# Shaping a nanobody against odorant-binding protein 56a

A tryptophan, with its broad indole ring, stands on a helix among acidic and small polar residues in putative odorant-binding protein 56a from Aedini mosquitoes. This protein is the target, and the binder is a nanobody. All structures and outcomes described here are computed, and none rests on a binding measurement.

Target sequence: MTSIRLLGLIVFAGVLGQCASQISSDDAKKIDDYRKECVELSDVSVESAVKIHSGVEIEDPDWSTKRYVQCFFQKMQFMDENGVMLKDAVVEFFSRIQDESRAKAMVQNCDIQKENPLDTAYAVLVCYQRNKN

Starting nanobody: QVQLVESGGGMVQPGGSLRLSCAASGFNFEWYGMSWVRRAPGKGPEWVSVINGGGDKTSYADSVEGRFTISRDNAKNTLYLQMNSLKPEDTALYYCARGRGGGRTGNPDYWGQGTQVTVSS

Predicted starting complex, target first:
């Protein structure tokens, strides 16, 4: 039986890899709240939201999918209101879960900028998912 | 500053067509769902249609479904309402409204001043 707390821990499974169990209960609660808020704000399908949090790459993502990712990155303070990635904040968060050098390498390897902030958010997510460890 | 400016209203005979436009500025247009709301004489506001930020998900009030088409051009920051098979009961002041999020929510936070549509013989 999957609890609501366990679902919150799954949210970053595709990005965090084997480190998802190291998320504090306070962070897990915040992540779950942000997920719910961003589903409402983006009108993303349940299917797409589940794929994102399971680390399943979506082929040809729709607007709602990209908006969901962008919303979530903003809630996590990984992206500012102008769509610019806040790389130091991302490193700080992932350093609490994995070692700092691996967090820095992931962020450095995924330093992607697209013209549309929604495209930036999704491209960065996919890159993080591919660079887990 | 958020600005929404409607245009394209006018007088038309029953069965006619009109296309409304709403020019948006002062915000990231694509990030927000947009809606059309109308106010008929002596009545409160009535929701007409809503579109998500990407333009690929829409919803309509039962009274207009099949006759009206909402659309948007995110490159031009413009919202549209194509109104076909117009009826006298469609006579109203039509407002462009911005949703609080990117989806099809009916809780707008900014409104235009409206454009008048009058359907009469």

Numbering runs sequentially along each chain and follows no antibody scheme. In the starting model, CDR1 residue E30 hydrogen-bonds to that tryptophan, target W63, and to target N116, while binder W31 rests against target Q70, P117 and L118. In CDR2, K57 bonds to the backbone of target D43, and binder D56 lies near the like-charged target D62. In CDR3, G102 and G103 form main-chain hydrogen bonds with target L41, and binder R104 makes a salt bridge with target D43. Each trial modifies the best design so far, called the current lead.

## 1. N52M and G53I

The CDR2 changes N52M and G53I decrease predicted affinity. Both original residues graze target W63, and binder N52 also brushes target S64. The variant cannot be placed reliably on the target. Crowding beside the indole is a plausible cause, although neither change is tested alone.

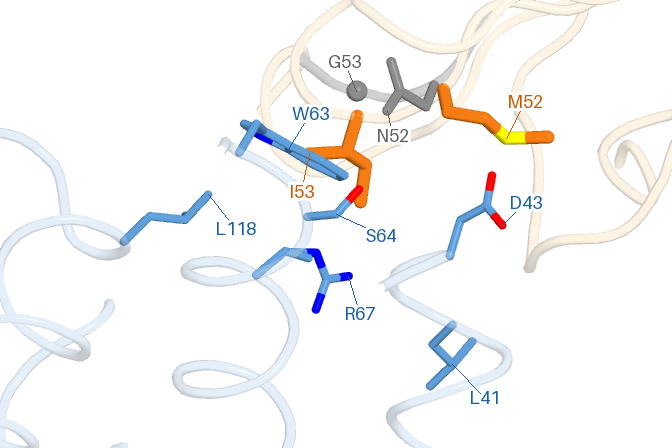
N52M and G53I, overlaid on the earlier pose near target D43, W63 and S64, with old side chains gray, new ones orange and target residues blue. The close-ups each come from a single predicted structure, whose polar contacts are dashed; some don't hold up in repeat predictions, and the text doesn't count them.

## 2. G54I and K57N

With G54I and K57N, also in CDR2, the modelled interaction gets weaker. In the current lead, G54 lightly touches target W63, and binder K57 reaches the backbone of target D43. No dependable pose emerges for the variant. Asparagine may be too short to keep that hydrogen bond, or isoleucine may distort the loop.

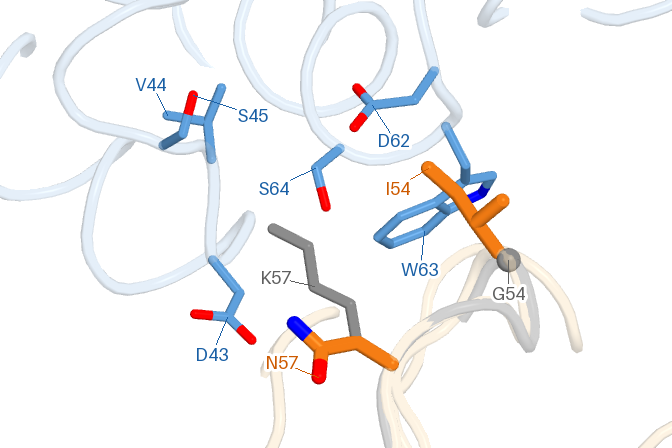
G54I and K57N, superimposed on the earlier pose beside target D43, D62 and W63.

## 3. E30D, G101R and G102F

Combining E30D in CDR1 with G101R and G102F in CDR3 lowers predicted affinity, so the starting design remains the current lead. Its E30 bonds to target W63 and N116, while its G101 skims target L41 and its G102 pairs with that residue's backbone. The variant's placement is uncertain, leaving the shorter acid and the bulkier CDR3 both under suspicion.

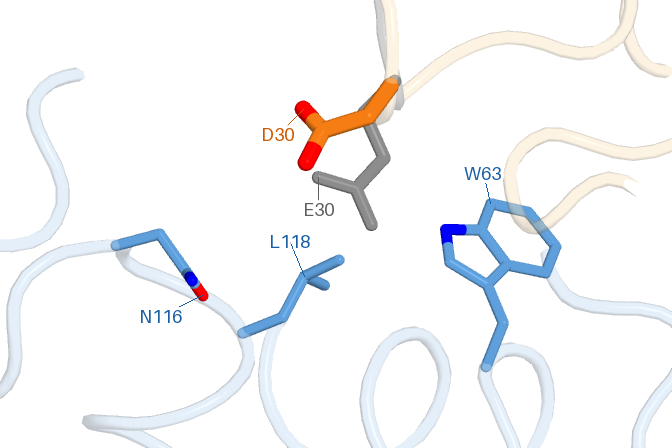
E30D with target W63, N116 and L118.

## 4. W31N and N52H

The pair W31N in CDR1 and N52H in CDR2 strengthens the modelled interaction, and both changes are carried forward. Binder N31 keeps the main-chain hydrogen bond to target R67. It exchanges the tryptophan's packing on target Q70, P117 and L118 for contact with R67 and a hydrogen bond to Q70.

Where binder N52 made only glancing contact, H52 hydrogen-bonds to target D43 and S64 and lies against D43 and W63. A flat, polar imidazole seems well suited to a spot where an aromatic ring adjoins oxygen-bearing side chains, though the credit cannot be divided between the changes.

Nearby contacts shift too. Binder E30 loses its side-chain contacts with target W63 and settles against target L118. Binder D56 gains a bond to the backbone of target W63, and binder K57 loses its bond to target D43.

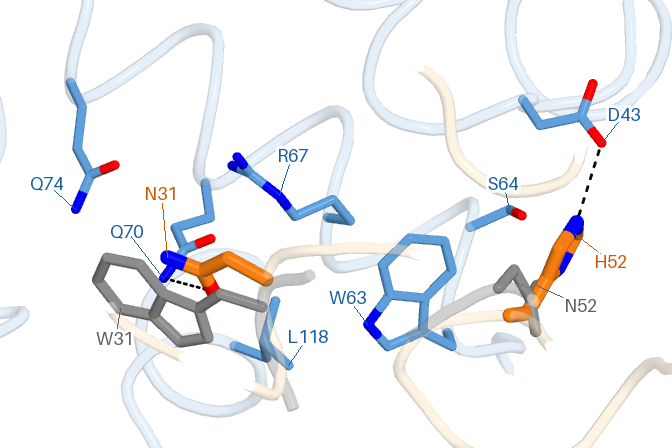
W31N and N52H among target D43, W63, S64, R67 and Q70.

## 5. G102L

On its own, G102L in CDR3 decreases predicted affinity sharply. The glycine in the current lead sits loosely along target E40 to D43 and W63, and the leucine variant has no trustworthy pose. The loop, with its present sequence, apparently cannot accommodate the added side chain.

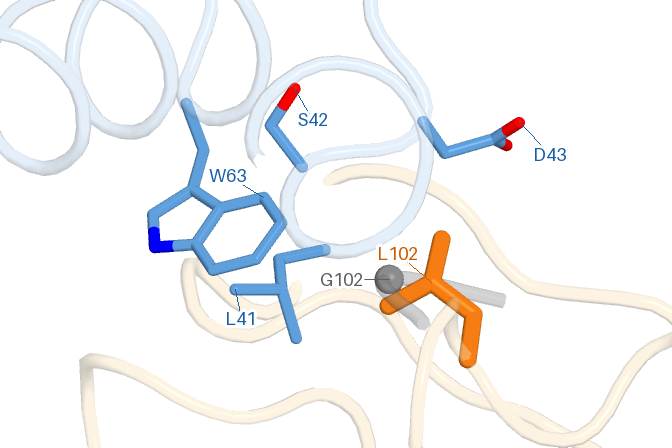
G102L beside target L41, S42, D43 and W63.

## 6. E30V, G53Y and G101L

Changing all three loops with E30V, G53Y and G101L makes the modelled interaction much weaker. Valine cannot reproduce the hydrogen bond from binder E30 to target N116. Large side chains also replace binder G53, next to target W63, and binder G101, next to target E40 and L41. Without a reliable model of the complex, crowding at these glycines is only an inference.

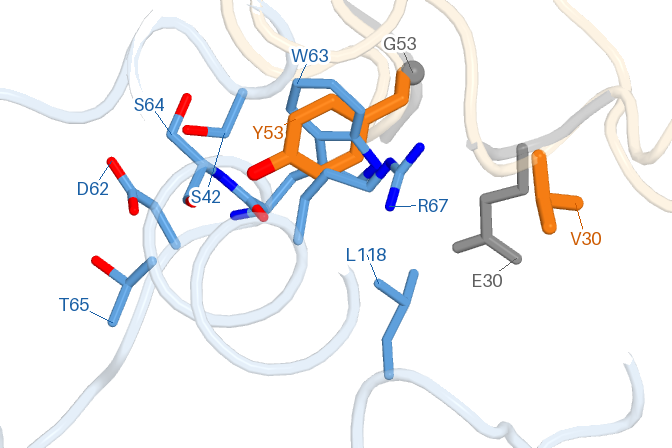
E30V and G53Y, laid over the earlier pose near target W63, S64, R67 and L118.

## 7. E30F and K57R

After E30F in CDR1 and K57R in CDR2, predicted affinity decreases. Binder F30 retains the main-chain bond to target W63 and packs against W63 and L118, but the bond to target N116 disappears. Binder R57 just reaches target D43, where the lysine had no stable contact. The new packing looks reasonable, so the contacts do not clearly explain the decline.

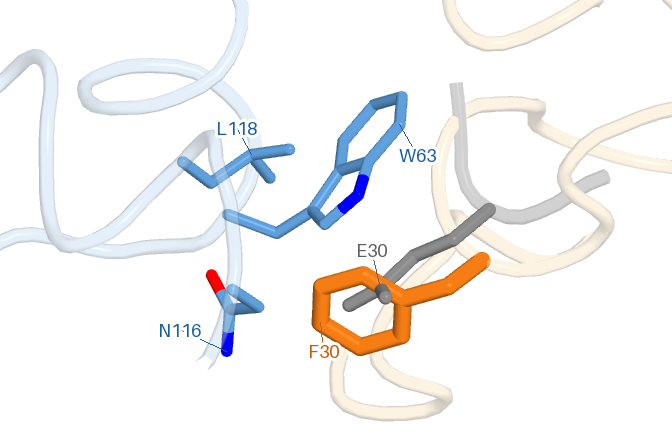
E30F with target W63, N116 and L118.

## 8. E30L

The single CDR1 change E30L increases predicted affinity and joins the current lead. Leucine preserves the main-chain bond to target W63 and the contact with target L118, and it rests against target N116 where glutamate formed a hydrogen bond. That bond is therefore dispensable in the model. An aliphatic side chain probably suits the neighbouring target leucine better than a carboxylate, which is costly to take out of water.

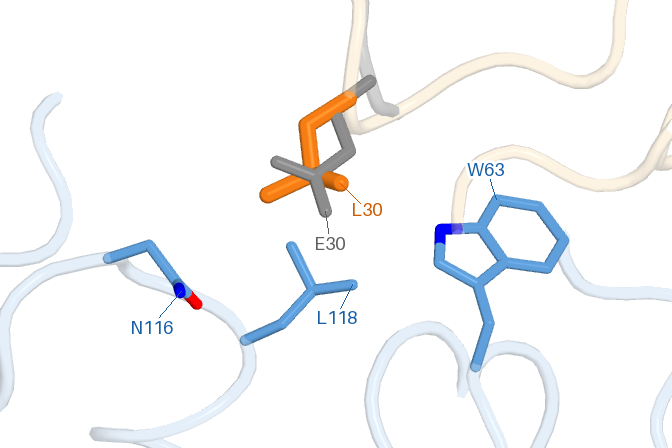
E30L with target W63, N116 and L118.

## 9. G99A, G102L and G103R

When CDR3 receives G99A, G102L and G103R together, the modelled interaction gets stronger, and all three are kept. Binder A99, like the glycine before it, has no lasting contact with the target. Binder L102 moves its main-chain hydrogen bond from target L41 to E40 and packs against target S42 and W63.

Binder position 103, unengaged in the previous lead, now pairs with the backbone of target E40. Its arginine lies along target E40 and D43, forms a salt bridge with D43 and bonds to the backbone of target V44. Binder K57 also gains a salt bridge with target D43, while binder D56 loses its bond to target W63.

G102L alone was strongly unfavourable in trial 5, so its effect depends on context. The arginine may anchor the loop in a position that makes room for leucine, although binder A99 and L30 also differ from that trial.

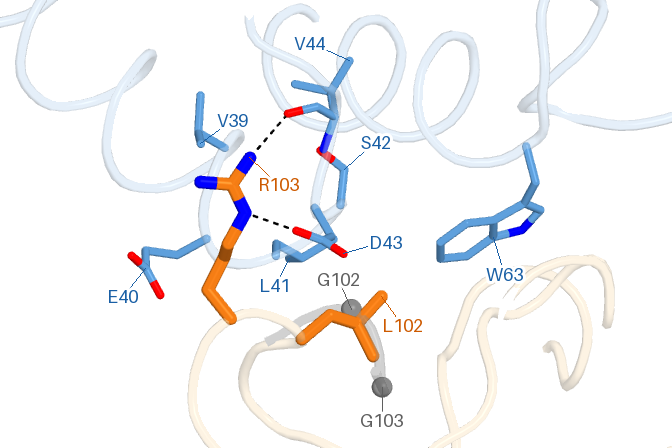
G102L and G103R alongside target E40, S42, D43, V44 and W63.

## 10. H52F, D56A and R103L

Introducing H52F and D56A in CDR2 with R103L in CDR3 causes a large decrease in predicted affinity. The variant finds no convincing pose. Phenylalanine cannot replace the histidine's hydrogen bonds to target D43 and S64, nor leucine the arginine's salt bridge. These losses probably outweigh any relief from removing binder D56's charge near target D62.

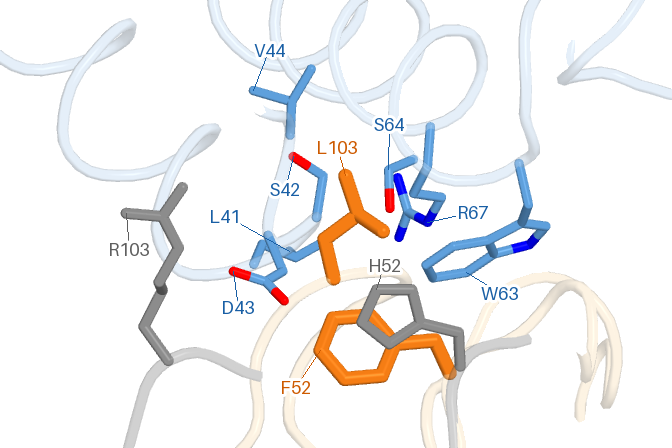
H52F and R103L, overlaid on the earlier pose around target D43, V44, W63 and S64.

## 11. N31W, H52S and R103K

The changes N31W, H52S and R103K, one in each loop, leave the modelled interaction far weaker. The restored binder W31 keeps the main-chain bond to target R67 and spreads over target R67, Q70, Q74, E81, P117 and L118. However, binder S52 retains only packing against target W63, binder K103 scarcely reaches target D43, and binder L102 loses its backbone bond with target E40.

Broad packing in CDR1 seems unable to compensate for this loss of polar contacts. Lysine preserves the charge at position 103 but lacks arginine's planar hydrogen-bonding group, which may matter here.

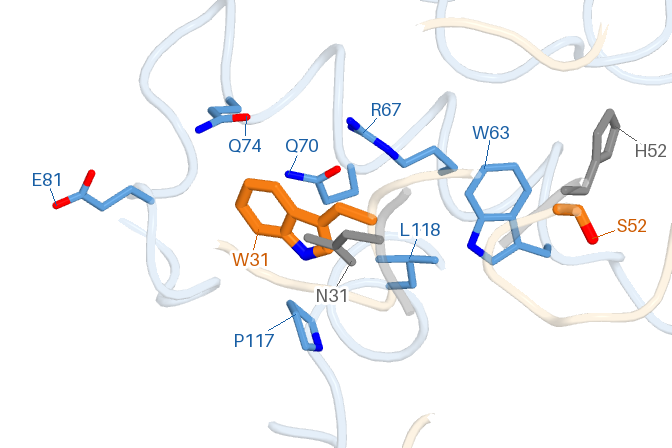
N31W and H52S with target W63, R67, Q70, P117 and L118.

## 12. R100G

R100G in CDR3 leaves predicted affinity essentially unchanged, and the current lead stands. The arginine has no persistent target contact, and the glycine merely brushes target L41. Binder R103 loses its backbone bond with target E40 at no evident net cost.

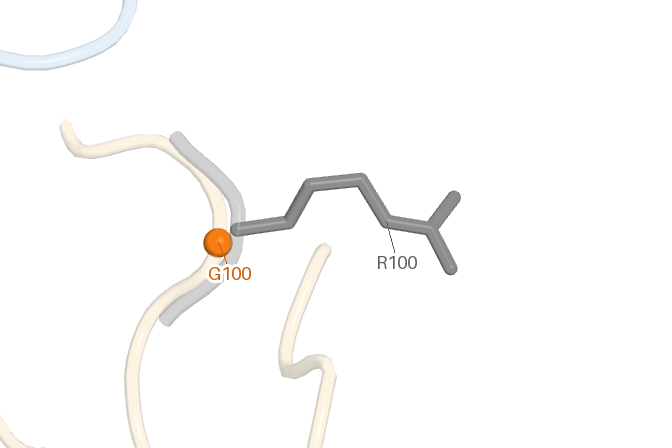
R100G, with no target residue near enough to be drawn.

## 13. G53R and G101E

With G53R in CDR2 and G101E in CDR3, predicted affinity falls steeply. Binder G53 borders target W63, and binder G101 borders target E40 and L41. The variant cannot be positioned with confidence. Arginine may crowd the indole, or the new glutamate may repel target E40. As in earlier trials, enlarging these glycines accompanies a loss, but neither is changed in isolation.

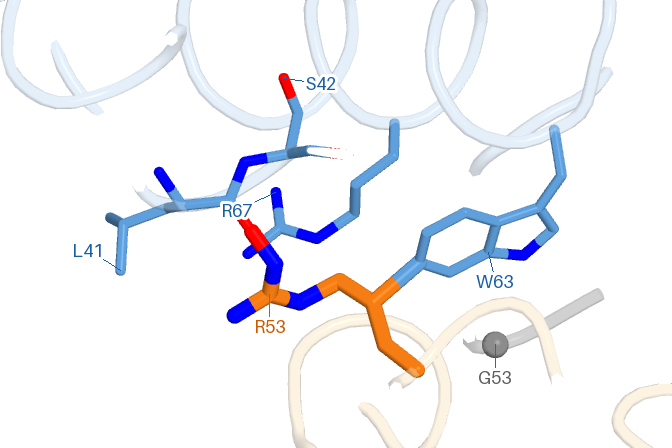
G53R near target L41, S42, W63 and R67.

## 14. R100G, R104P and T105R

Taken together, R100G, R104P and T105R in CDR3 strengthen the modelled interaction and are adopted. Binder G100 grazes target L41, binder P104 gives up the arginine's faint contact with target E40, and binder position 105 has no steady partner before or after. These contacts do not explain the gain. Because R100G alone was neutral, the other changes or the combination are implicated, perhaps through proline stiffening the loop next to binder R103.

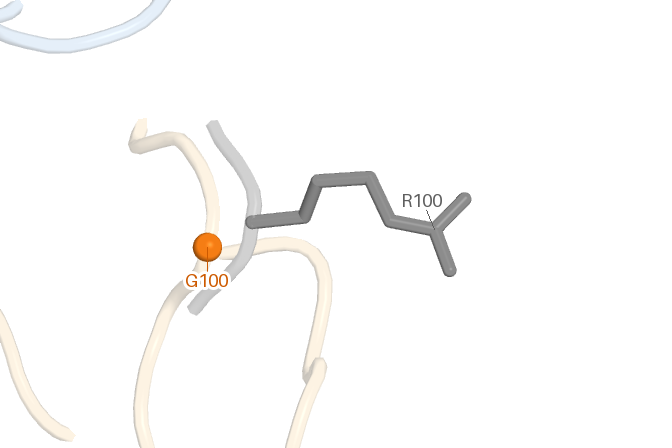
R100G in the combined variant, with no target residue within drawing distance.

## 15. G33S

The small CDR1 change G33S greatly weakens the modelled interaction. Glycine and serine both touch target W63 only lightly, and the differences appear elsewhere. Binder N31 gains a hydrogen bond to target Q70, and binder D56 leaves target D62 and bonds to the backbone of target W63. Meanwhile, binder K57 loses its salt bridge with target D43, and binder L102 loses its backbone bond with target E40. The serine probably shifts how the whole nanobody sits, sacrificing more than it gains.

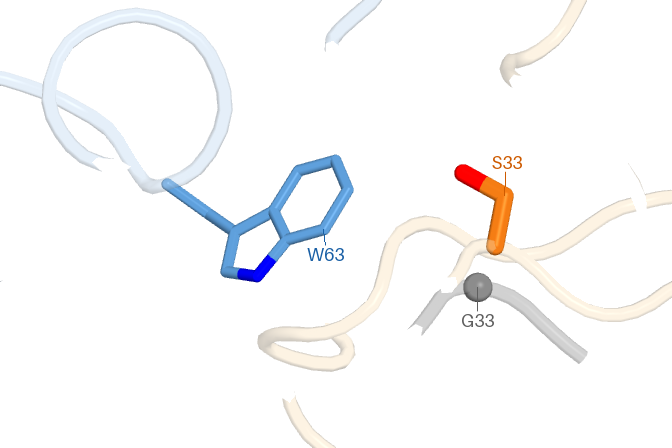
G33S beside target W63.

## 16. G54H and L102D

Pairing G54H in CDR2 with L102D in CDR3 brings a large drop in predicted affinity. In the current lead, G54 skims target W63, while binder L102 bonds to the backbone of target E40 and L41 and packs against target S42, D43 and W63. The variant yields no reliable pose. Aspartate would replace that nonpolar packing with a negative charge beside target D43, a likely penalty, though the histidine may contribute.

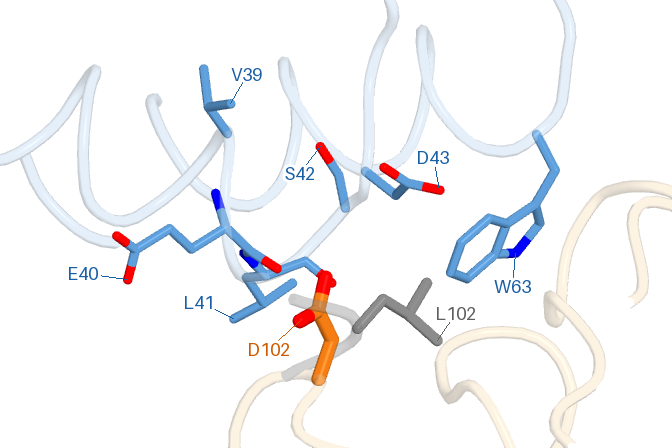
L102D, superimposed on the earlier pose near target E40, L41, S42, D43 and W63.

## The final design and what the target favours

The best design is that of trial 14, carrying E30L, W31N, N52H, G99A, R100G, G102L, G103R, R104P and T105R. Its predicted affinity is far higher than that of the starting nanobody, and its interface is modelled with confidence.

Final nanobody: QVQLVESGGGMVQPGGSLRLSCAASGFNFLNYGMSWVRRAPGKGPEWVSVIHGGGDKTSYADSVEGRFTISRDNAKNTLYLQMNSLKPEDTALYYCARAGGLRPRGNPDYWGQGTQVTVSS

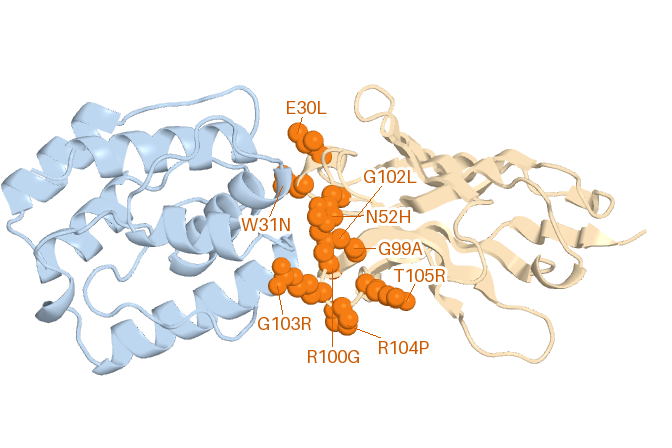
The final complex, with the target pale blue, the binder pale orange and side chains that differ from the start as orange spheres.

The predictions favour a binder that surrounds target D43 with polar partners while fitting closely around target W63. On the binder, this means a hydrogen-bonding ring, histidine, at position 52, lysine at 57 and arginine at 103. Alongside that arginine, leucine at 102 packs against the indole, and the CDR3 backbone pairs with target E40 and L41. In CDR1, the models favour leucine at 30 against target N116 and L118, while a modest asparagine at 31 suffices to keep the main-chain bond to target R67.

The predictions argue against replacing binder G33, even with serine, and less directly against enlarging binder G53, G54 or G101, which are changed only in combinations. They also disfavour variants that put an acid at binder position 102 or strip away the polar partners of target D43, even when these offer more packing elsewhere.